# Varying a minibinder against a (+)-neomenthol dehydrogenase-like protein

The target was a (+)-neomenthol dehydrogenase-like protein from flowering plants (Mesangiospermae), possibly a single domain of it. The site comprised one face of a helix, a neighboring strand and the surrounding loops.

Target sequence: MEEAICRPTSKRIAVVTGANKGIGLEIVKQLASNGVMVLLTARDVKRGTEAVEKLKESGFSDVVFHQLDVADTSSIASLADFIKTQFGKLDILVNNAAILGIIVDLQHLDSSTKESMEQSGA

Starting 89-residue minibinder: SHTMVYVIIKVRTKGDPEVVKAIAERIAREFGATTHVDYREDDEGAYHVDVIFTVDSEATGERIVREFKRRNPDPEYPPGAIEIVSFLV

Here is the predicted structure of the unmutated complex.
Amino acid sequence: MEEAICRPTSKRIAVVTGANKGIGLEIVKQLASNGVMVLLTARDVKRGTEAVEKLKESGFSDVVFHQLDVADTSSIASLADFIKTQFGKLDILVNNAAILGIIVDLQHLDSSTKESMEQSGA
Amino acid sequence: SHTMVYVIIKVRTKGDPEVVKAIAERIAREFGATTHVDYREDDEGAYHVDVIFTVDSEATGERIVREFKRRNPDPEYPPGAIEIVSFLV
């Protein structure tokens, strides 16, 4: 049960898909080190939660977990709703889990980010 | 403030993934970038190689993509295999 408030922060909000290990996890570390609030997403809840716990033990405090299966439109919609209600924006999307990619301009926050997340995968 | 740019390249190869890794590391040195490379073998004996470069401009990132493609003779690049992501920090 999360806090239901929008965070009063000017921090950029990022989502990294497939981020519980490998290059996705490395990207999460780099973003968090640069003052970005990062949603670490993964299909496997246990592996994703464990990754966030390890990151917090290592001193990365601006990381939260959210489940995401990039092949599941219901899962994508759930993440989009979470971002909307908790942060009201998404500044950076790193689509590491899917073959089809998006180029994200940090000066744009738009609905195309939500649409791309809904269409990721095969 | 400055720009961070990630170049993400995902390939599948039946060749030696350490060759791909060495090429990525050499490119990173040549362009003043950092790189991270992971790979795993699939059940057909091919390797899925994930490469990230961190650079400070999209132009450098585009040059890295061209050099990576030129130096890796046989990998598969499925649609969406190459991504450049940039943001201000």

All structures and binding outcomes here were computed rather than measured. Each variant was built on and compared with the baseline, the best design up to that point.

## Alanine 81 to leucine

Predicted affinity was maintained when the binder's alanine 81 became leucine. This loop position had no stable target contact, whereas leucine lay against the target's Ala98 in a shifted pose. The added contact brought no clear benefit, and the mutation was not kept.

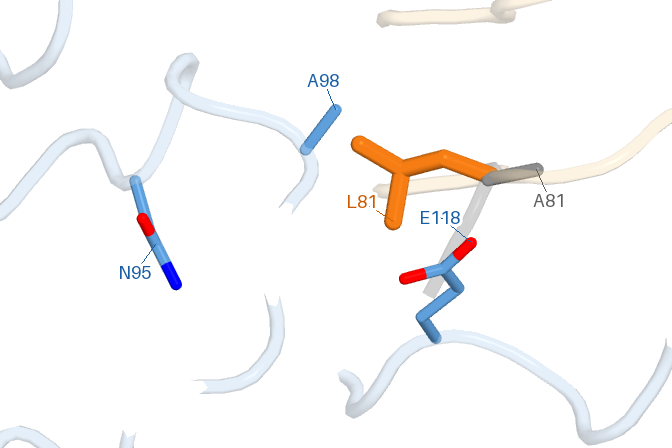
Alanine 81 to leucine, with the old side chain gray, the new one orange, and target Asn95, Ala98 and Glu118 blue. Throughout, dashed lines are the polar contacts of just the one model drawn; the text counts only contacts that most of the models share.

## Methionine 4 to phenylalanine, isoleucine 8 to valine, aspartate 38 to glutamate

With these three strand mutations, the binder was expected to bind less avidly than the baseline. Met4 had rested on target Asn34, Ile8 had grazed the site, and Asp38 had hydrogen-bonded to the backbone of target Ile23. The variant could not be placed reliably, and no single mutation could be blamed.

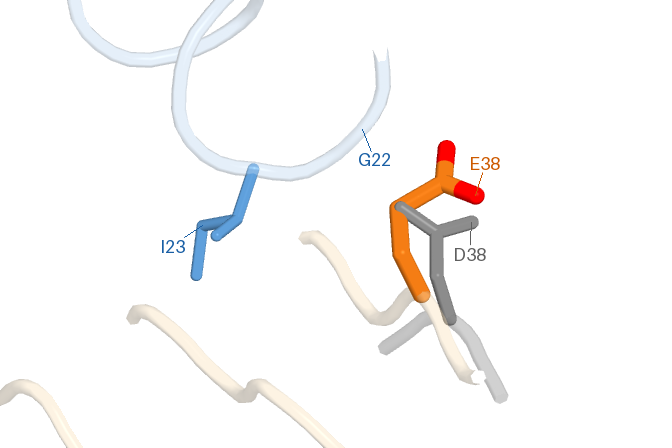
Aspartate 38 to glutamate, with target Gly22 and Ile23.

## Valine 89 to aspartate

Valine 89 to aspartate amounted to a predicted downgrade in binding. The binder's terminal valine had leaned on target Asn34, and the variant gave no trustworthy complex. A charged, strongly hydrated side chain may have been a poor substitute for that packing.

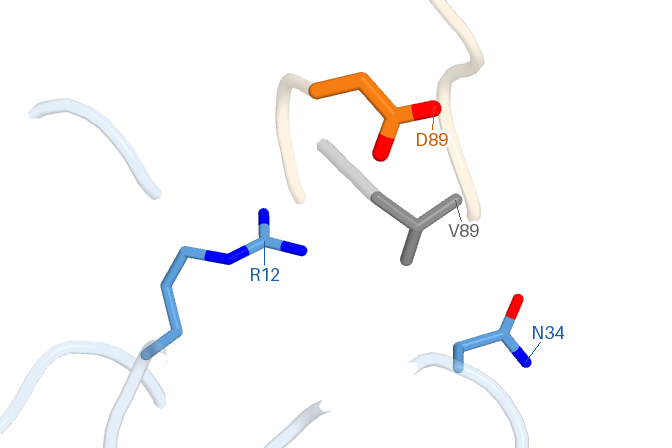
Valine 89 to aspartate, overlaid on the earlier pose, with target Arg12 and Asn34.

## Threonine 54 to leucine, serine 86 to leucine, valine 89 to lysine

Computed affinity decreased after these three mutations, and the binding mode became uncertain. Leucine could not reproduce Thr54's hydrogen bond to target Gln30, while lysine put a charge where Val89 had met target Asn34. Ser86 had made no lasting contact. Their effects could not be separated.

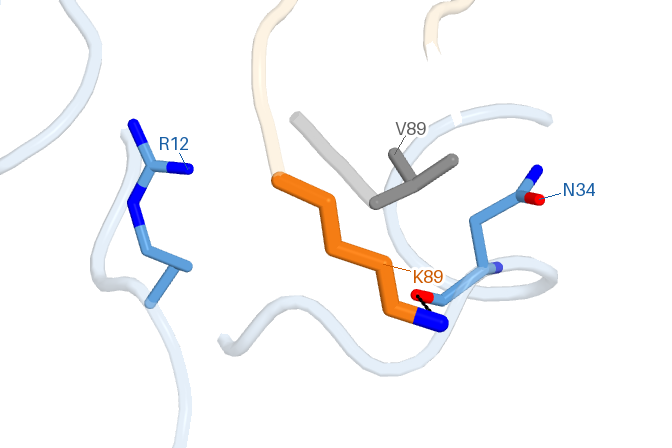
Valine 89 to lysine, with target Arg12 and Asn34.

## Aspartate 50 to valine

The binder carrying aspartate 50 to valine was predicted to bind less avidly. Asp50, on the third strand, had sat against target Ile23. Valine might seem the better partner for isoleucine, but no dependable pose emerged, and the contacts left the loss unexplained.

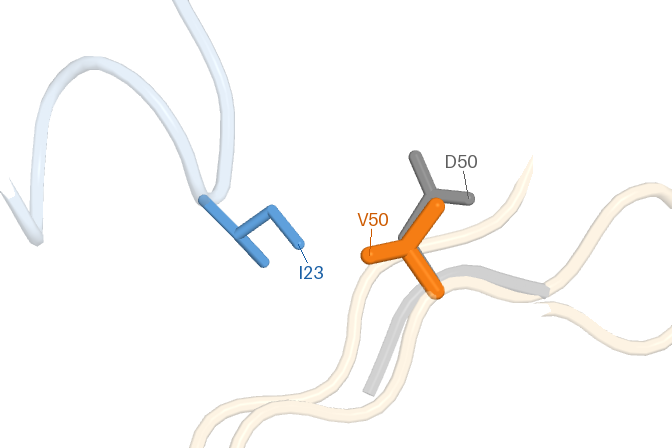
Aspartate 50 to valine, overlaid on the earlier pose, with target Ile23.

## Isoleucine 52 to leucine

Isoleucine 52 to leucine was a large upgrade to modelled binding and became the baseline. From the third strand, isoleucine had contacted Ile23 and Ile27 on the target helix; leucine kept both and also reached Glu26. The pose shifted, and binder Glu83 gained a hydrogen bond to the backbone of target Asn95. Moving the side-chain branch one carbon outward probably let the sheet fit the helix better.

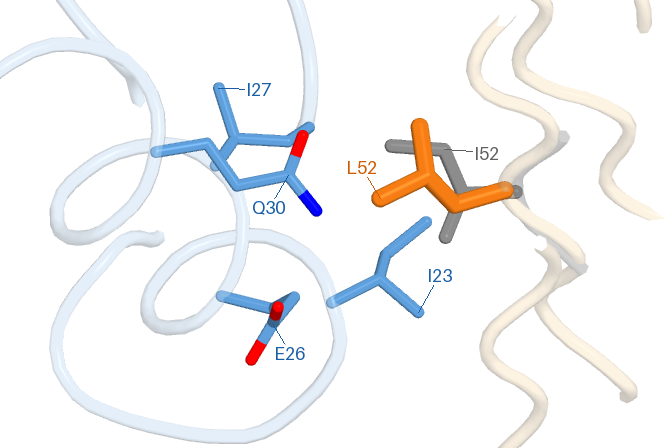
Isoleucine 52 to leucine, with target Ile23, Glu26, Ile27 and Gln30.

## Histidine 2 to lysine

Against the new baseline, predicted affinity held steady after histidine 2 to lysine. Neither residue engaged the target consistently from this loop, and histidine stayed.

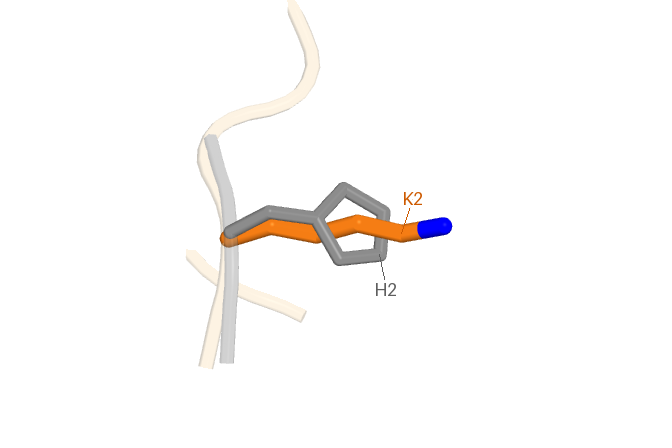
Histidine 2 to lysine, with no target residue near enough to draw.

## Leucine 88 to threonine

With leucine 88 to threonine, the binder was expected to bind about as avidly as the baseline. This fourth-strand position hydrogen-bonded to target Arg12 through its own backbone, and the bond survived the exchange of side chains. Leucine was retained.

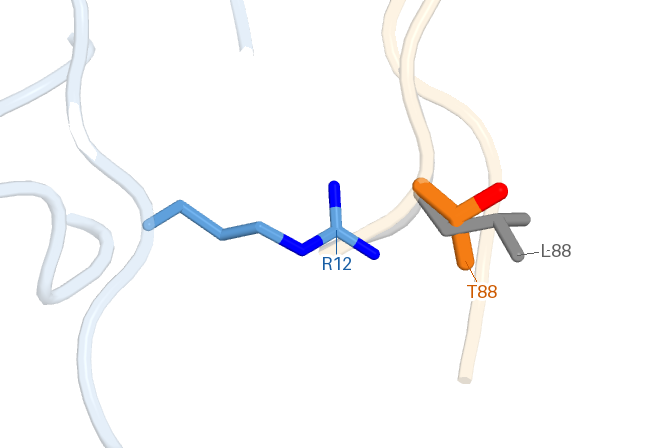
Leucine 88 to threonine, with target Arg12.

## Lysine 10 to asparagine, proline 79 to methionine, glutamate 83 to methionine

Together these mutations were a large predicted downgrade. Lys10, on the first strand, had packed against target Asn96 and hydrogen-bonded to its side chain and backbone; the shorter asparagine only brushed target Ile99. Met83 traded glutamate's contacts with target Asn95 for packing on Leu109, while loop position 79 remained unengaged.

The binder shifted, and its His2 gained a hydrogen bond to target Asn34. Losing the polar attachments to the target loop was a plausible cause, though no mutation was isolated.

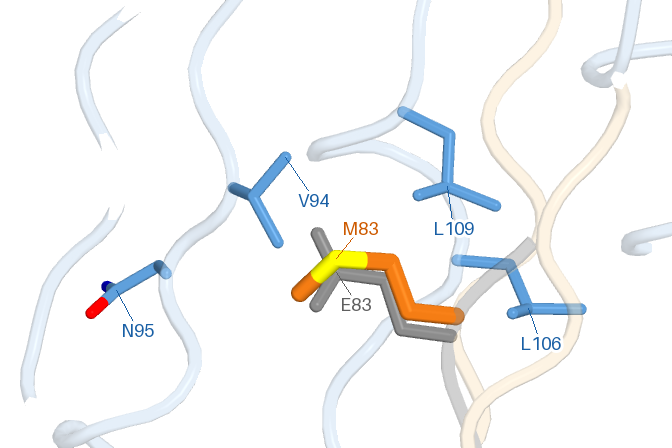
Glutamate 83 to methionine, with target Val94, Asn95, Leu106 and Leu109.

## Histidine 36 to isoleucine

Modelled affinity was essentially unchanged by histidine 36 to isoleucine, which was not kept. Both second-strand residues lay against target Glu26. As the pose moved, binder Asp38 lost its packing on target Gly22, Thr54 and Glu83 lost their hydrogen bonds to the target, and binder Arg40 approached the like-charged target Lys21. Why these changes cost so little was unclear.

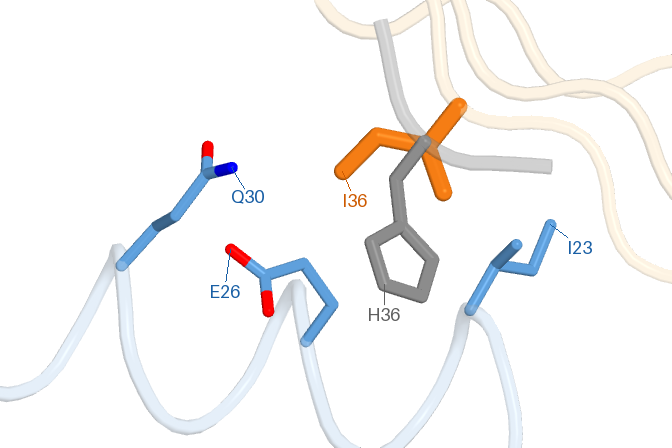
Histidine 36 to isoleucine, with target Ile23, Glu26 and Gln30.

## Histidine 36 to tyrosine

The histidine 36 to tyrosine variant was predicted to bind about as avidly as the baseline. In a shifted pose, the larger ring covered target Ile23 as well as Glu26. The position appeared tolerant, and histidine remained.

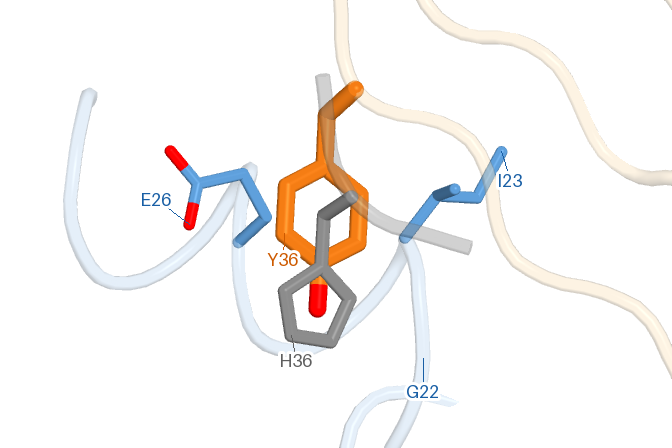
Histidine 36 to tyrosine, with target Gly22, Ile23 and Glu26.

## Tyrosine 6 to valine

Tyrosine 6 to valine came out as a severe downgrade in computed binding. The first-strand tyrosine had spanned target Ile27, Gln30 and Leu31 and hydrogen-bonded to Gln30, which valine scarcely reached.

The binder resettled, with Met4 against target Gln30 and Leu31 and His2 bonded to target Asn34. Meanwhile, Lys10 lost its packing on target Asn96, and Glu83 let go of target Asn95. Valine was probably too small to cover this largely hydrophobic patch.

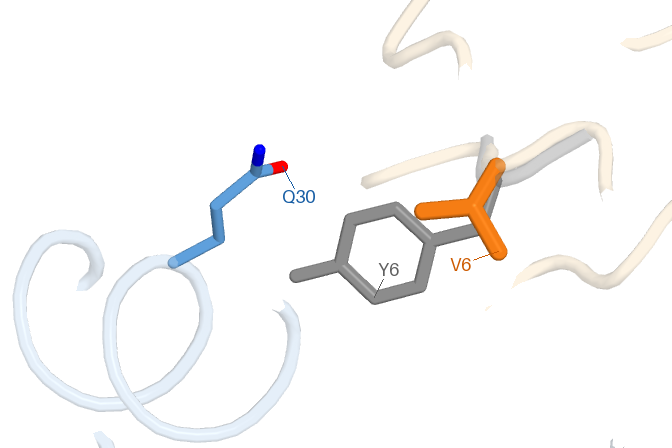
Tyrosine 6 to valine, with target Gln30.

## Proline 78 to aspartate

Expected affinity stayed level after proline 78 to aspartate, leaving the baseline in place. Neither loop residue made persistent target contact. The pose shifted and binder Glu83 parted from target Asn95, suggesting that this interaction was dispensable.

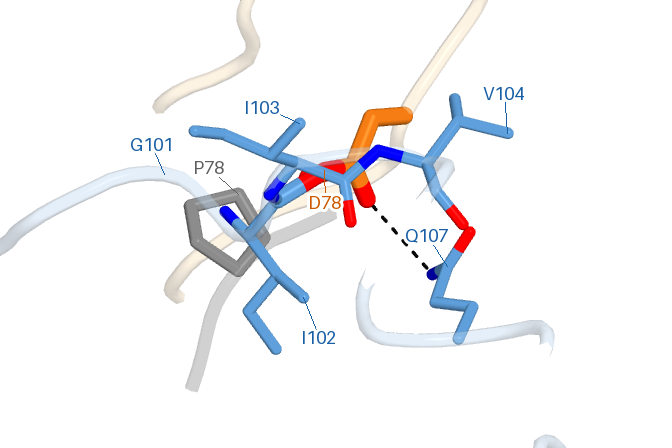
Proline 78 to aspartate, with target Gly101 through Val104 and Gln107.

## Tyrosine 6 to phenylalanine

With tyrosine 6 to phenylalanine, the binder was predicted to bind more avidly, and this became the baseline. The ring still covered target Ile27, Gln30 and Leu31, without the hydrogen bond to Gln30. In the adjusted pose, His2 bonded to target Asn34, Met4 reached target Gln30, and Glu83 lost its bond to target Asn95. Taken with the valine result, this suggested that the ring supplied the useful interaction and the hydroxyl was unnecessary.

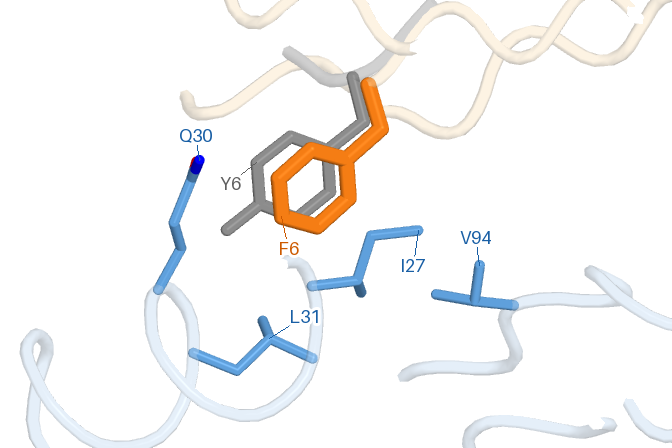
Tyrosine 6 to phenylalanine, with target Ile27, Gln30, Leu31 and Val94.

## Glutamate 83 to glutamine

Glutamate 83 to glutamine was neutral for predicted binding. On the fourth strand, glutamate had only skimmed target Asn95, whereas glutamine hydrogen-bonded to its backbone. That bond may have merely repaid the cost of displacing water. The baseline stood.

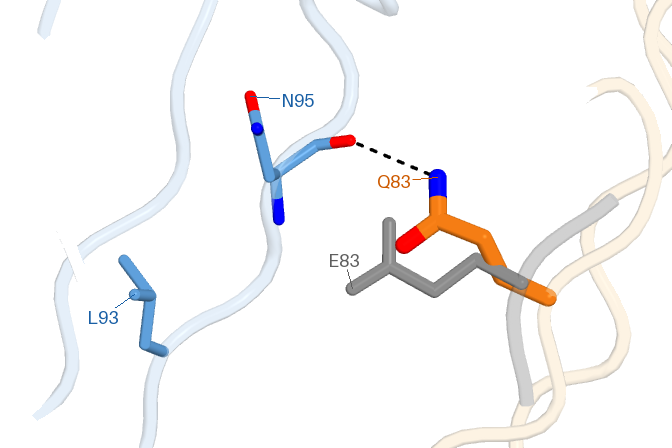
Glutamate 83 to glutamine, with target Leu93 and Asn95.

## Arginine 40 to glutamate, glutamate 83 to glutamine, phenylalanine 87 to alanine

Predicted affinity increased with these three mutations, and all were carried forward. Arg40, on the second strand, had lacked a stable partner; glutamate formed a salt bridge with target Lys21. Gln83 again bonded to the backbone of target Asn95. On the fourth strand, Ala87 kept phenylalanine's contact with target Ile92 but lost Leu31. The pose shifted, and binder Leu88 settled against target Arg12.

Since glutamine alone had been neutral, the salt bridge was an attractive explanation, but neither Glu40 nor Ala87 was tested separately.

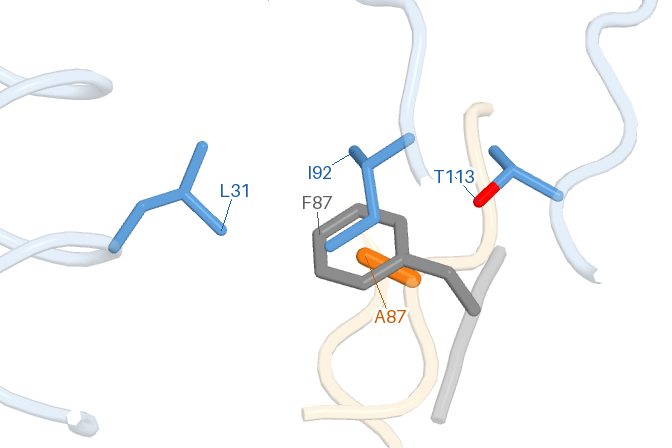
Phenylalanine 87 to alanine, with target Leu31, Ile92 and Thr113.

## The resulting design and the target's preferences

The best design combined Phe6, Glu40, Leu52, Gln83 and Ala87. Its interface was modelled with confidence, and it was predicted to bind far better than the starting design.

Final sequence: SHTMVFVIIKVRTKGDPEVVKAIAERIAREFGATTHVDYEEDDEGAYHVDVLFTVDSEATGERIVREFKRRNPDPEYPPGAIQIVSALV

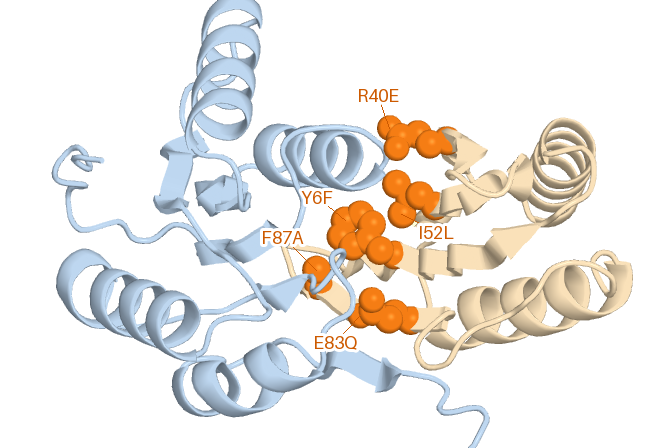
The final complex, with the target pale blue, the binder pale orange and side chains differing from the start as orange spheres.

The predictions favored a binder sheet with well-fitted hydrophobic side chains against the target helix: leucine at position 52 over target Ile23 and Ile27, and phenylalanine at position 6 over target Ile27 and Leu31. Around this core, the preferred design placed polar groups, pairing binder Lys10, Asp38 and Thr54 with target Asn96, the Ile23 backbone and Gln30, respectively, and an acid at position 40 with target Lys21. Support for those pairings came only from combined mutations.

Binder positions 2, 36, 78, 81 and 88 tolerated the substitutions tried, and extra contacts alone did not guarantee a gain. The predictions argued against shrinking the ring at position 6 to valine, replacing Asp50 with valine, putting a charge in place of Val89, or removing the polar contacts to target Asn95 and Asn96 together.